A phenylalanine on a β-strand sits at the centre of this site on protein Rep from Acinetobacter soli, where the starting nanobody touches it with all three CDR loops. The structures and outcomes described here all come from a prediction model's picture of the interface, and none was measured at the bench.

Target sequence, possibly a single domain of the protein: ERFPTHRWVFLTLTVKNPPVTELRDTLKHMNDSWKRLIETKRFKSGVAGFIRKTEVTRGNDGDMMAHPHFHALLLVKPSYFKGQGYIKQGDWVEMWSKALRA

Starting nanobody: QVQLQESGGGLVQAGDSLRLSCTTSGSSFSLLNMGWFRQAPGEEREFGASIFAGGITLYADSVKGRFTISRDNAKNTVYLQMNSLKAEDTAVYYCAASDRLFGLVDQGYLYWGQGTQVTVSS

Predicted starting complex, target first:
């Protein structure tokens, strides 16, 4: 029915704002990067499930710029909080950056 | 810096509905994760509901199906529609916000309103 020992974590992932003319390619890159992220051993060891929503808002940093981002709710395992299983904010930033570069 | 102002509390009878509002000022509202918490006399504050940036919602089991959280980004306002109220829903209800990009959904809220009293008589 429920996972009473699991917790929910929210996570927002972004990229540098692209021009709207590059938005489709940027979203494809973000989707590919997400796939790489969720396939990592560290993600799988800590995260039991997730809900992800894509949102695009107007960029504030220039004419015709977009601000694409993912909002994720992560259902984390009890082991998420133990030792090397814990993924801190800085670790998420690094994991996302690596996924974006691959 | 985010400032929160609750309104809409009051005295109602069991079975009634009530809508709470929370207006924000300061930071960009559309990027905030918003929540409603409640605290009954002599008890610890408990999570009720959250609505995250992007519109995803999460509810405590005790209110699921009866309460609905929503947001209106144009009005910088989050709402809690409370239906089928019970005496055990009597509490001070707090609006809370987070501008963090990462954290536990029932913790880590940085900004809090003053609270609004909801009293449900049986």

Numbering runs sequentially along each chain and follows no antibody scheme. The central phenylalanine is the target's Phe10. The nanobody's CDR3 lies along its strand, with backbone hydrogen bonds to Trp8, Phe10 and Thr12, while CDR2 covers the target's Lys53, His71 and Leu73 on neighbouring strands. Every mutation is in the nanobody, and each variant is built on and compared with the template, meaning the best design so far.

## Variant 1: Leu58Gln and Gly103Ser

Leu58 in CDR2 rests against the target's Trp8, and Gly103 in CDR3 forms a backbone hydrogen bond with the target's Phe10. This variant is predicted to be a much worse binder than the template. The model cannot place it reliably. Glutamine may be a poor substitute for leucine's nonpolar contact with the tryptophan, though the serine could also contribute.

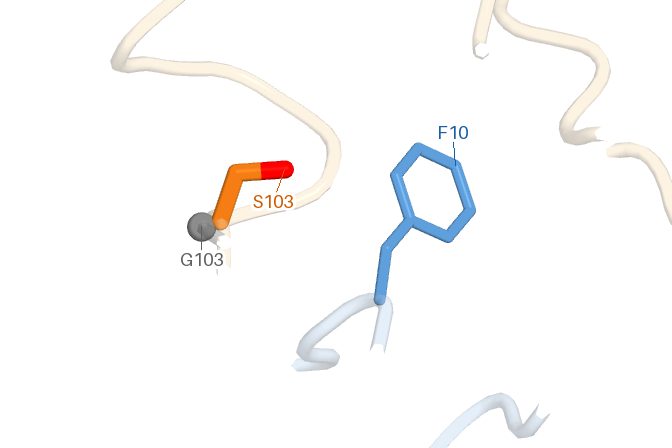
Gly103Ser beside the target's Phe10, with the old side chain in gray, the new one in orange and target residues in blue. Each close-up shows one of several predicted models, with close polar atoms joined by dashes; only those that persist from model to model count as bonds in the text.

## Variant 2: Ser98Thr and Leu101Asp

In CDR3, Ser98 grazes the target's Phe10, while Leu101 leans on the target's Thr12 and hydrogen-bonds to it, backbone to backbone. The model says these mutations greatly weaken the interface. No dependable pose emerges, so there are no contacts to show whether the added methyl group, the new charge or their combination is responsible.

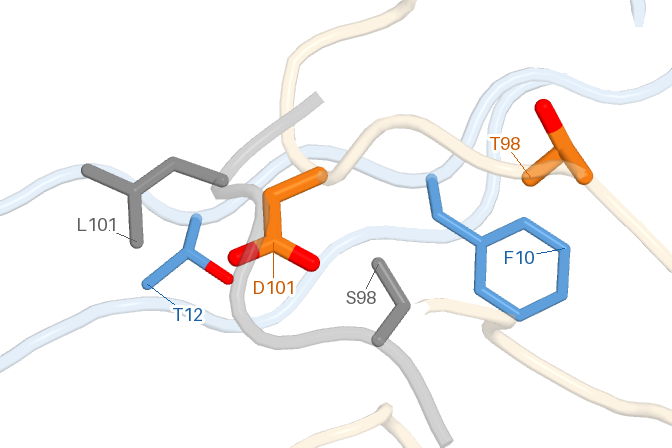
Leu101Asp and Ser98Thr with the target's Phe10 and Thr12.

## Variant 3: Ser98Phe and Leu101Met

The same serine near the target's Phe10 and leucine against Thr12 now become large nonpolar residues. Given this pair, the model expects diminished binding. The pose is again uncertain. Both variants that enlarge Ser98 lose ground, which could mean that space is limited there, but both also change position 101.

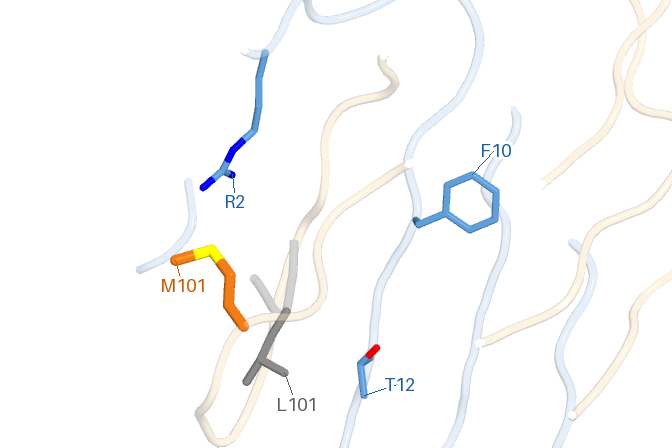
Leu101Met with the target's Arg2, Phe10 and Thr12.

## Variant 4: Leu101Ile and Gly103Leu

Leu101 and Gly103 supply the backbone bonds to the target's Thr12 and Phe10, and the leucine side chain also touches Thr12. Together, the mutations greatly improve predicted binding, and this variant becomes the template.

Both backbone bonds survive. Ile101 now contacts the target's helix at Gln89 in place of Thr12, while Leu103 gains no clear side-chain contact. Glycine is very flexible, so a leucine may help hold CDR3 in the extended shape that strand pairing needs. The isoleucine arrives with it, however, and neither can take sole credit.

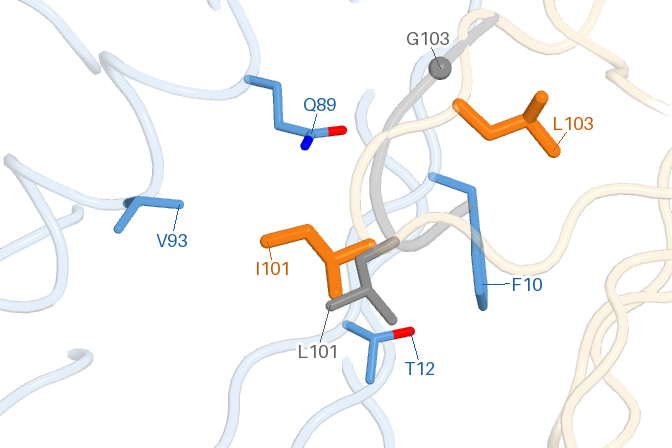
Leu101Ile and Gly103Leu with the target's Phe10, Thr12, Gln89 and Val93.

## Variant 5: Phe52Trp and Ile56Ala

In CDR2, Phe52 lies against the target's Phe10 and Leu73, and Ile56 against Lys53 and Leu73. When these mutations are introduced, the modelled complex is far weaker, and no convincing arrangement is found. Tryptophan may be too bulky for the phenylalanine's place, and alanine is probably too short to cover what isoleucine did.

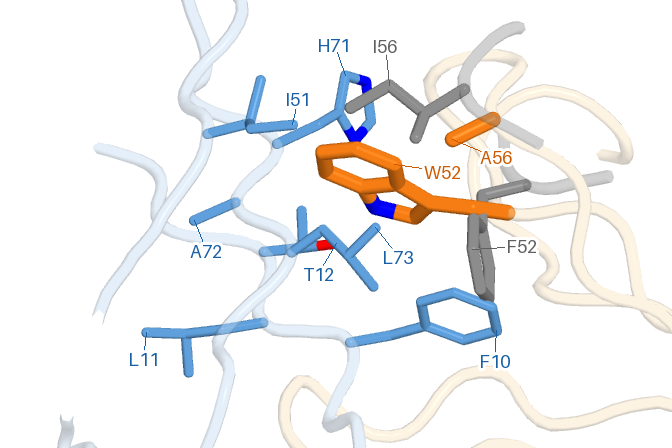
Phe52Trp and Ile56Ala among target residues including Phe10, Ile51, His71 and Leu73.

## Variant 6: Phe52Leu and Ile56Val

The same two residues, which share the target's Leu73, become smaller while staying hydrophobic. The result is a worse predicted binder than the template. Leu52 still reaches the target's Phe10 but loses Leu73, and Val56 only brushes Lys53 and Leu73. This patch seems to need side chains with enough reach to cover it.

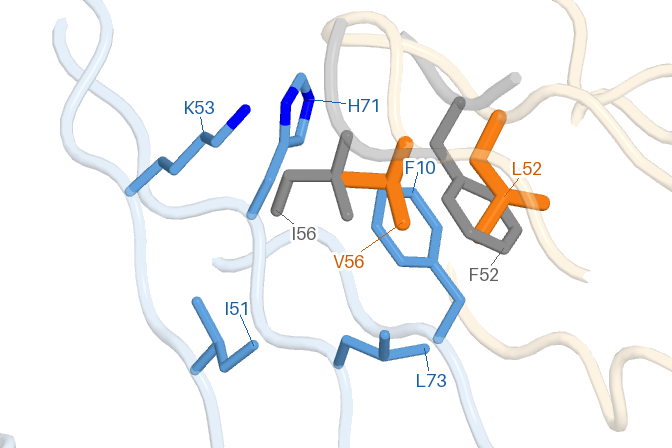
Ile56Val and Phe52Leu with the target's Phe10, Ile51, Lys53, His71 and Leu73.

## Variant 7: Ile101Thr and Leu104Ser

Ile101 touches the target's Gln89 and bonds to the Thr12 backbone, while Leu104 sits against the target's Arg7 and Phe81. According to the model, the pair weakens the interface severely.

Thr101 keeps the backbone bond and trades Gln89 for contact with Thr12. Ser104 retains Phe81 but loses Arg7. Elsewhere, the nanobody's Val105 slips off the target's Val9, and its Ile56 picks up His71. Thinner nonpolar packing around positions 104 and 105 is a plausible cause.

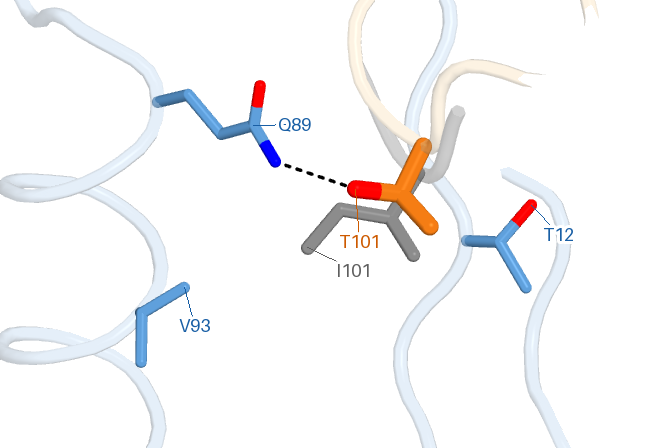
Ile101Thr with the target's Thr12, Gln89 and Val93.

## Variant 8: Asn33Gly and Leu103Glu

Both residues meet the target's Phe10, Asn33 by packing from CDR1 and Leu103 through its backbone. With these mutations, binding is expected to fall sharply. The model settles on no binding mode. Glycine removes a side chain from beside the ring and glutamate brings a charge close to a nonpolar stretch, and either could be costly.

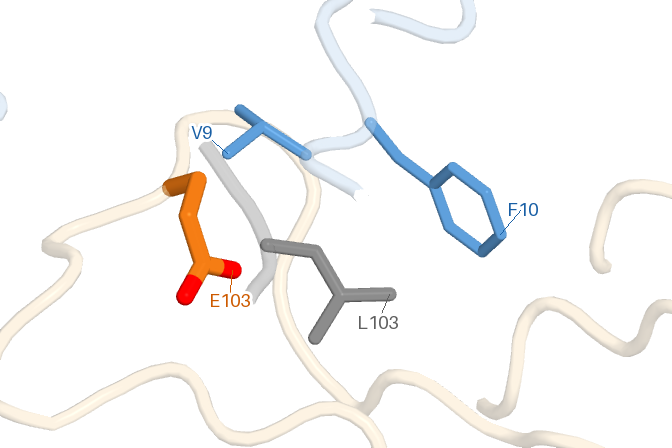
Leu103Glu with the target's Val9 and Phe10.

## Variant 9: Phe102Leu and Asp106Val

Phe102 nestles among the target's Val9, Leu11, Gln89 and Trp92, between strand and helix, and Asp106 forms a salt bridge with the target's Arg7. This pair badly impairs predicted binding, leaving no trustworthy pose. Leucine probably fills the pocket less well than an aromatic ring, and valine cannot form the salt bridge.

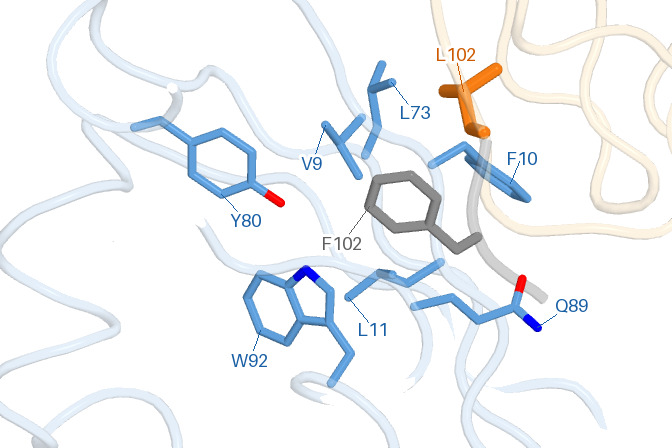
Phe102Leu laid onto the earlier design's pose, with target residues including Val9, Leu11, Gln89 and Trp92.

## Variant 10: Phe52Tyr and Arg100Ser

Phe52 covers the target's Phe10 and Leu73, whereas Arg100 in CDR3 only skims the target's Gln89. Once both are replaced, the computed complex is much weaker.

Tyr52 and Ser100 keep the same contacts as before. Farther away, the nanobody's Leu104 loses the target's Arg7 and Val105 loses Val9, while Ile56 gains His71. CDR3 may be seated less well, but the contacts do not reveal which mutation shifts it.

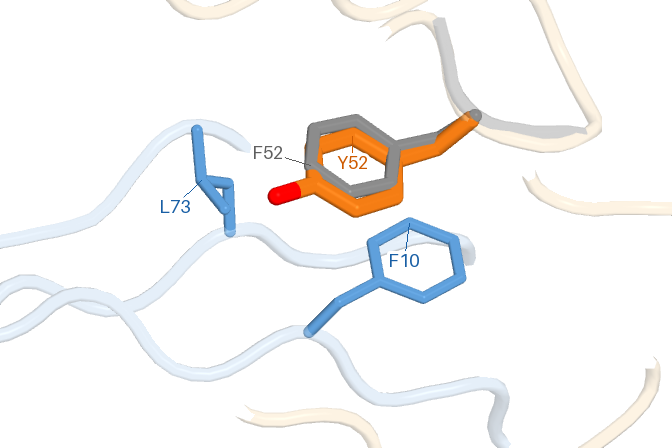
Phe52Tyr with the target's Phe10 and Leu73.

## Variant 11: Gly54Asp and Phe102Tyr

In the starting complex, Gly54 in CDR2 makes a backbone hydrogen bond to the target's Lys53. Phe102 occupies the pocket by the target's Leu11 and Trp92. The variant is modelled as a far poorer binder than the template, and its position is unresolved. A hydroxyl may be unwelcome in that largely nonpolar pocket, or the CDR2 turn may depend on glycine's flexibility.

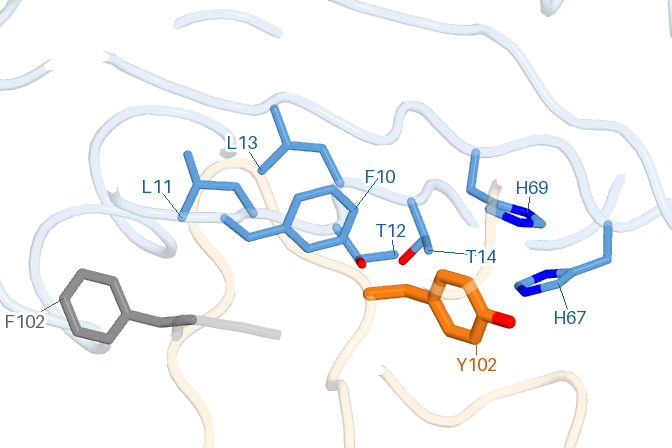
Phe102Tyr laid onto the earlier design's pose, with target residues including Phe10, Leu11, Thr12 and His69.

## Variant 12: Ala53Ile and Arg100Leu

Both residues make only light contact in the template, Ala53 with the target's Phe10 and His71, and Arg100 with Gln89. The model says these mutations weaken the interface considerably. Ile53 settles against His71, and Leu100 has no consistent partner on the target. These small shifts do not explain so large a drop. Both variants that remove Arg100 fare badly, so it may support the loop, though it is never changed alone.

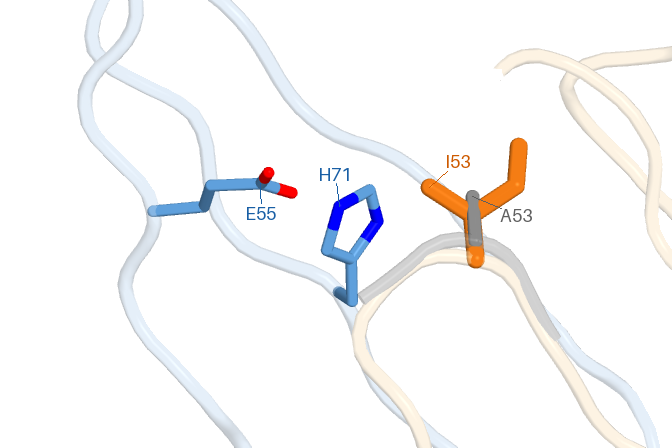
Ala53Ile with the target's Glu55 and His71.

## Variant 13: Ile101Thr and Phe102Lys

Ile101 touches the target's Gln89 and bonds to Thr12, and Phe102 fills the adjacent pocket. Given these mutations, the model expects greatly diminished binding and offers no reliable pose. Threonine at 101 still allowed a defined complex in variant 7, so suspicion falls on the lysine, whose charge would be costly to bury beside the target's Val9, Leu11 and Trp92.

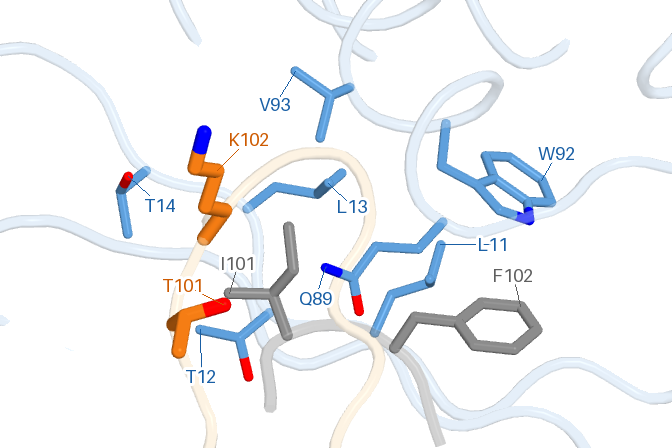
Phe102Lys and Ile101Thr laid onto the earlier design's pose, with target residues including Leu11, Thr12, Gln89 and Trp92.

## Variant 14: Asn33Leu and Asp106Gly

Asn33 rests on the target's Phe10, and Asp106 pairs with its Arg7. The mutations strongly impair computed binding, and the nanobody cannot be positioned with confidence. Losing the salt bridge, as in variant 9, is one likely cause. Asn33 has now also been replaced twice with poor results, so the blame stays unassigned.

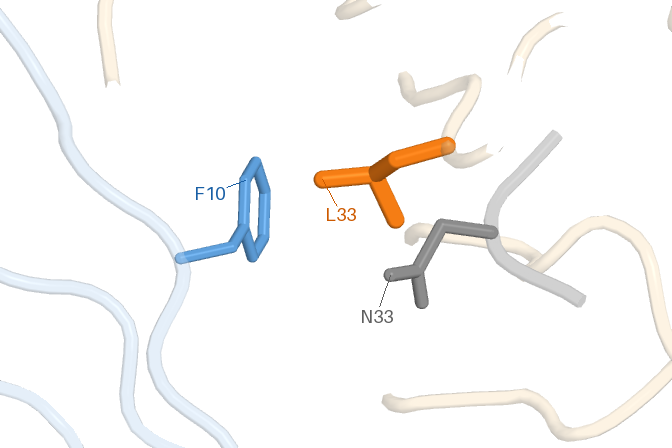
Asn33Leu beside the target's Phe10.

## Variant 15: Ile101His and Leu103Gly

Ile101 and Leu103 hold the backbone bonds to the target's Thr12 and Phe10, with the isoleucine also reaching Gln89. When histidine and the original glycine are introduced, the predicted complex is far weaker.

Both bonds persist, and His101 touches Thr12 instead of Gln89. The nanobody's Asn33 loses the target's Phe10, while Ile56 gains Ile51. The result fits the idea that leucine at 103 steadies the loop, although the histidine may also be at fault.

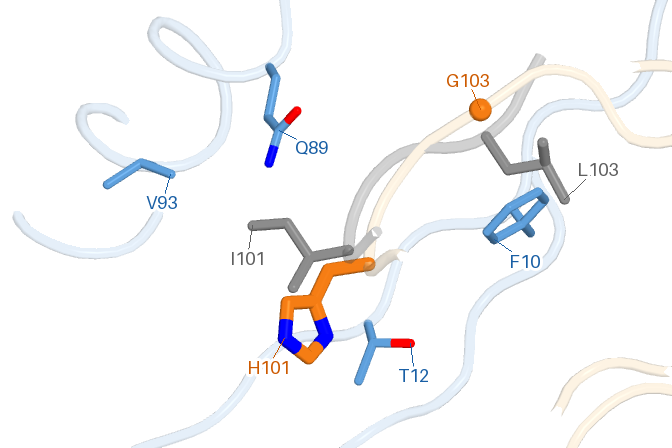
Ile101His and Leu103Gly with the target's Phe10, Thr12, Gln89 and Val93.

## Variant 16: Ile56Met and Ile101Asp

Ile56 lies on the target's Lys53 and Leu73, and Ile101 contacts Gln89 while bonding to Thr12. This variant is predicted to be a better binder than the template and replaces it.

Met56 keeps Lys53 and Leu73 and extends to the target's Ile51 and His71. Its long, flexible side chain plausibly covers the sheet more fully, though the mutation is not tested alone. Asp101 keeps the backbone bond and rests against Thr12, giving up Gln89. Neither that Gln89 contact nor a nonpolar residue at 101 therefore seems essential. The loss in variant 2, which also had Asp101, may reflect Ser98Thr or the absence of Leu103 and Met56.

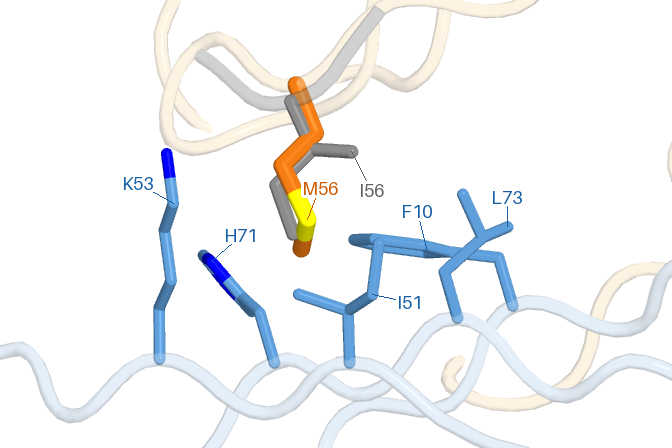
Ile56Met with the target's Phe10, Ile51, Lys53, His71 and Leu73.

## The best design

Variant 16 is the best design overall, with a confidently modelled interface and much better predicted binding than the start. It differs from the starting nanobody by Ile56Met, Leu101Asp and Gly103Leu. Its modelled complex also shows a backbone hydrogen bond from Ala53 to the target's His71 and a hydrogen bond from Gln107 to the target's Arg7.

Its sequence: QVQLQESGGGLVQAGDSLRLSCTTSGSSFSLLNMGWFRQAPGEEREFGASIFAGGMTLYADSVKGRFTISRDNAKNTVYLQMNSLKAEDTAVYYCAASDRDFLLVDQGYLYWGQGTQVTVSS

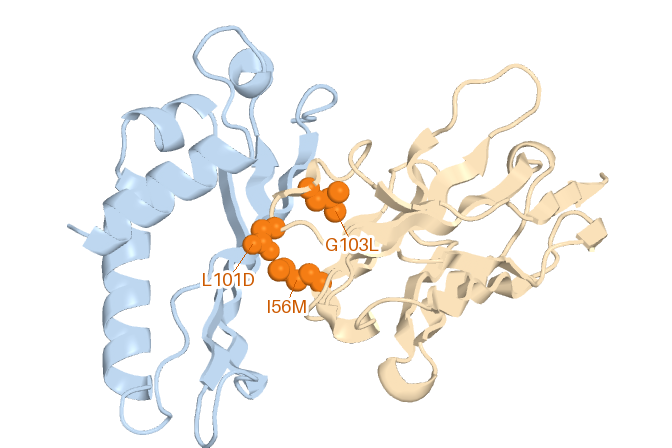
The whole final complex, with the target in pale blue, the nanobody in pale orange and the side chains that differ from the start as orange spheres.

## What this target wants

The predictions favor a CDR3 that pairs with the target's strand, with the backbones of positions 101, 103 and 105 bonded to Thr12, Phe10 and Trp8. Along that loop, they favor leucine at 103, phenylalanine at 102 for the pocket by Val9, Leu11 and Trp92, leucine at 104 against Arg7 and Phe81, and aspartate at 106 for the salt bridge to Arg7. Position 101 is more permissive, with isoleucine and aspartate each appearing in an improved design.

In CDR2, the predictions favor phenylalanine at 52 over the target's Phe10 and Leu73, and a long nonpolar residue such as methionine at 56 across Ile51, Lys53, His71 and Leu73. The best design also keeps the nanobody's Asn33 against Phe10 and Leu58 against Trp8.

They argue against shrinking position 56 or 104, replacing Phe52 or Phe102 even with close relatives, and removing the charge at 106. Variants that enlarge the nanobody's Ala53, Gly54 or Ser98, or replace Asn33, Leu58 or Arg100, also fare worse. Because every variant changes two residues, these preferences are inferences about individual positions.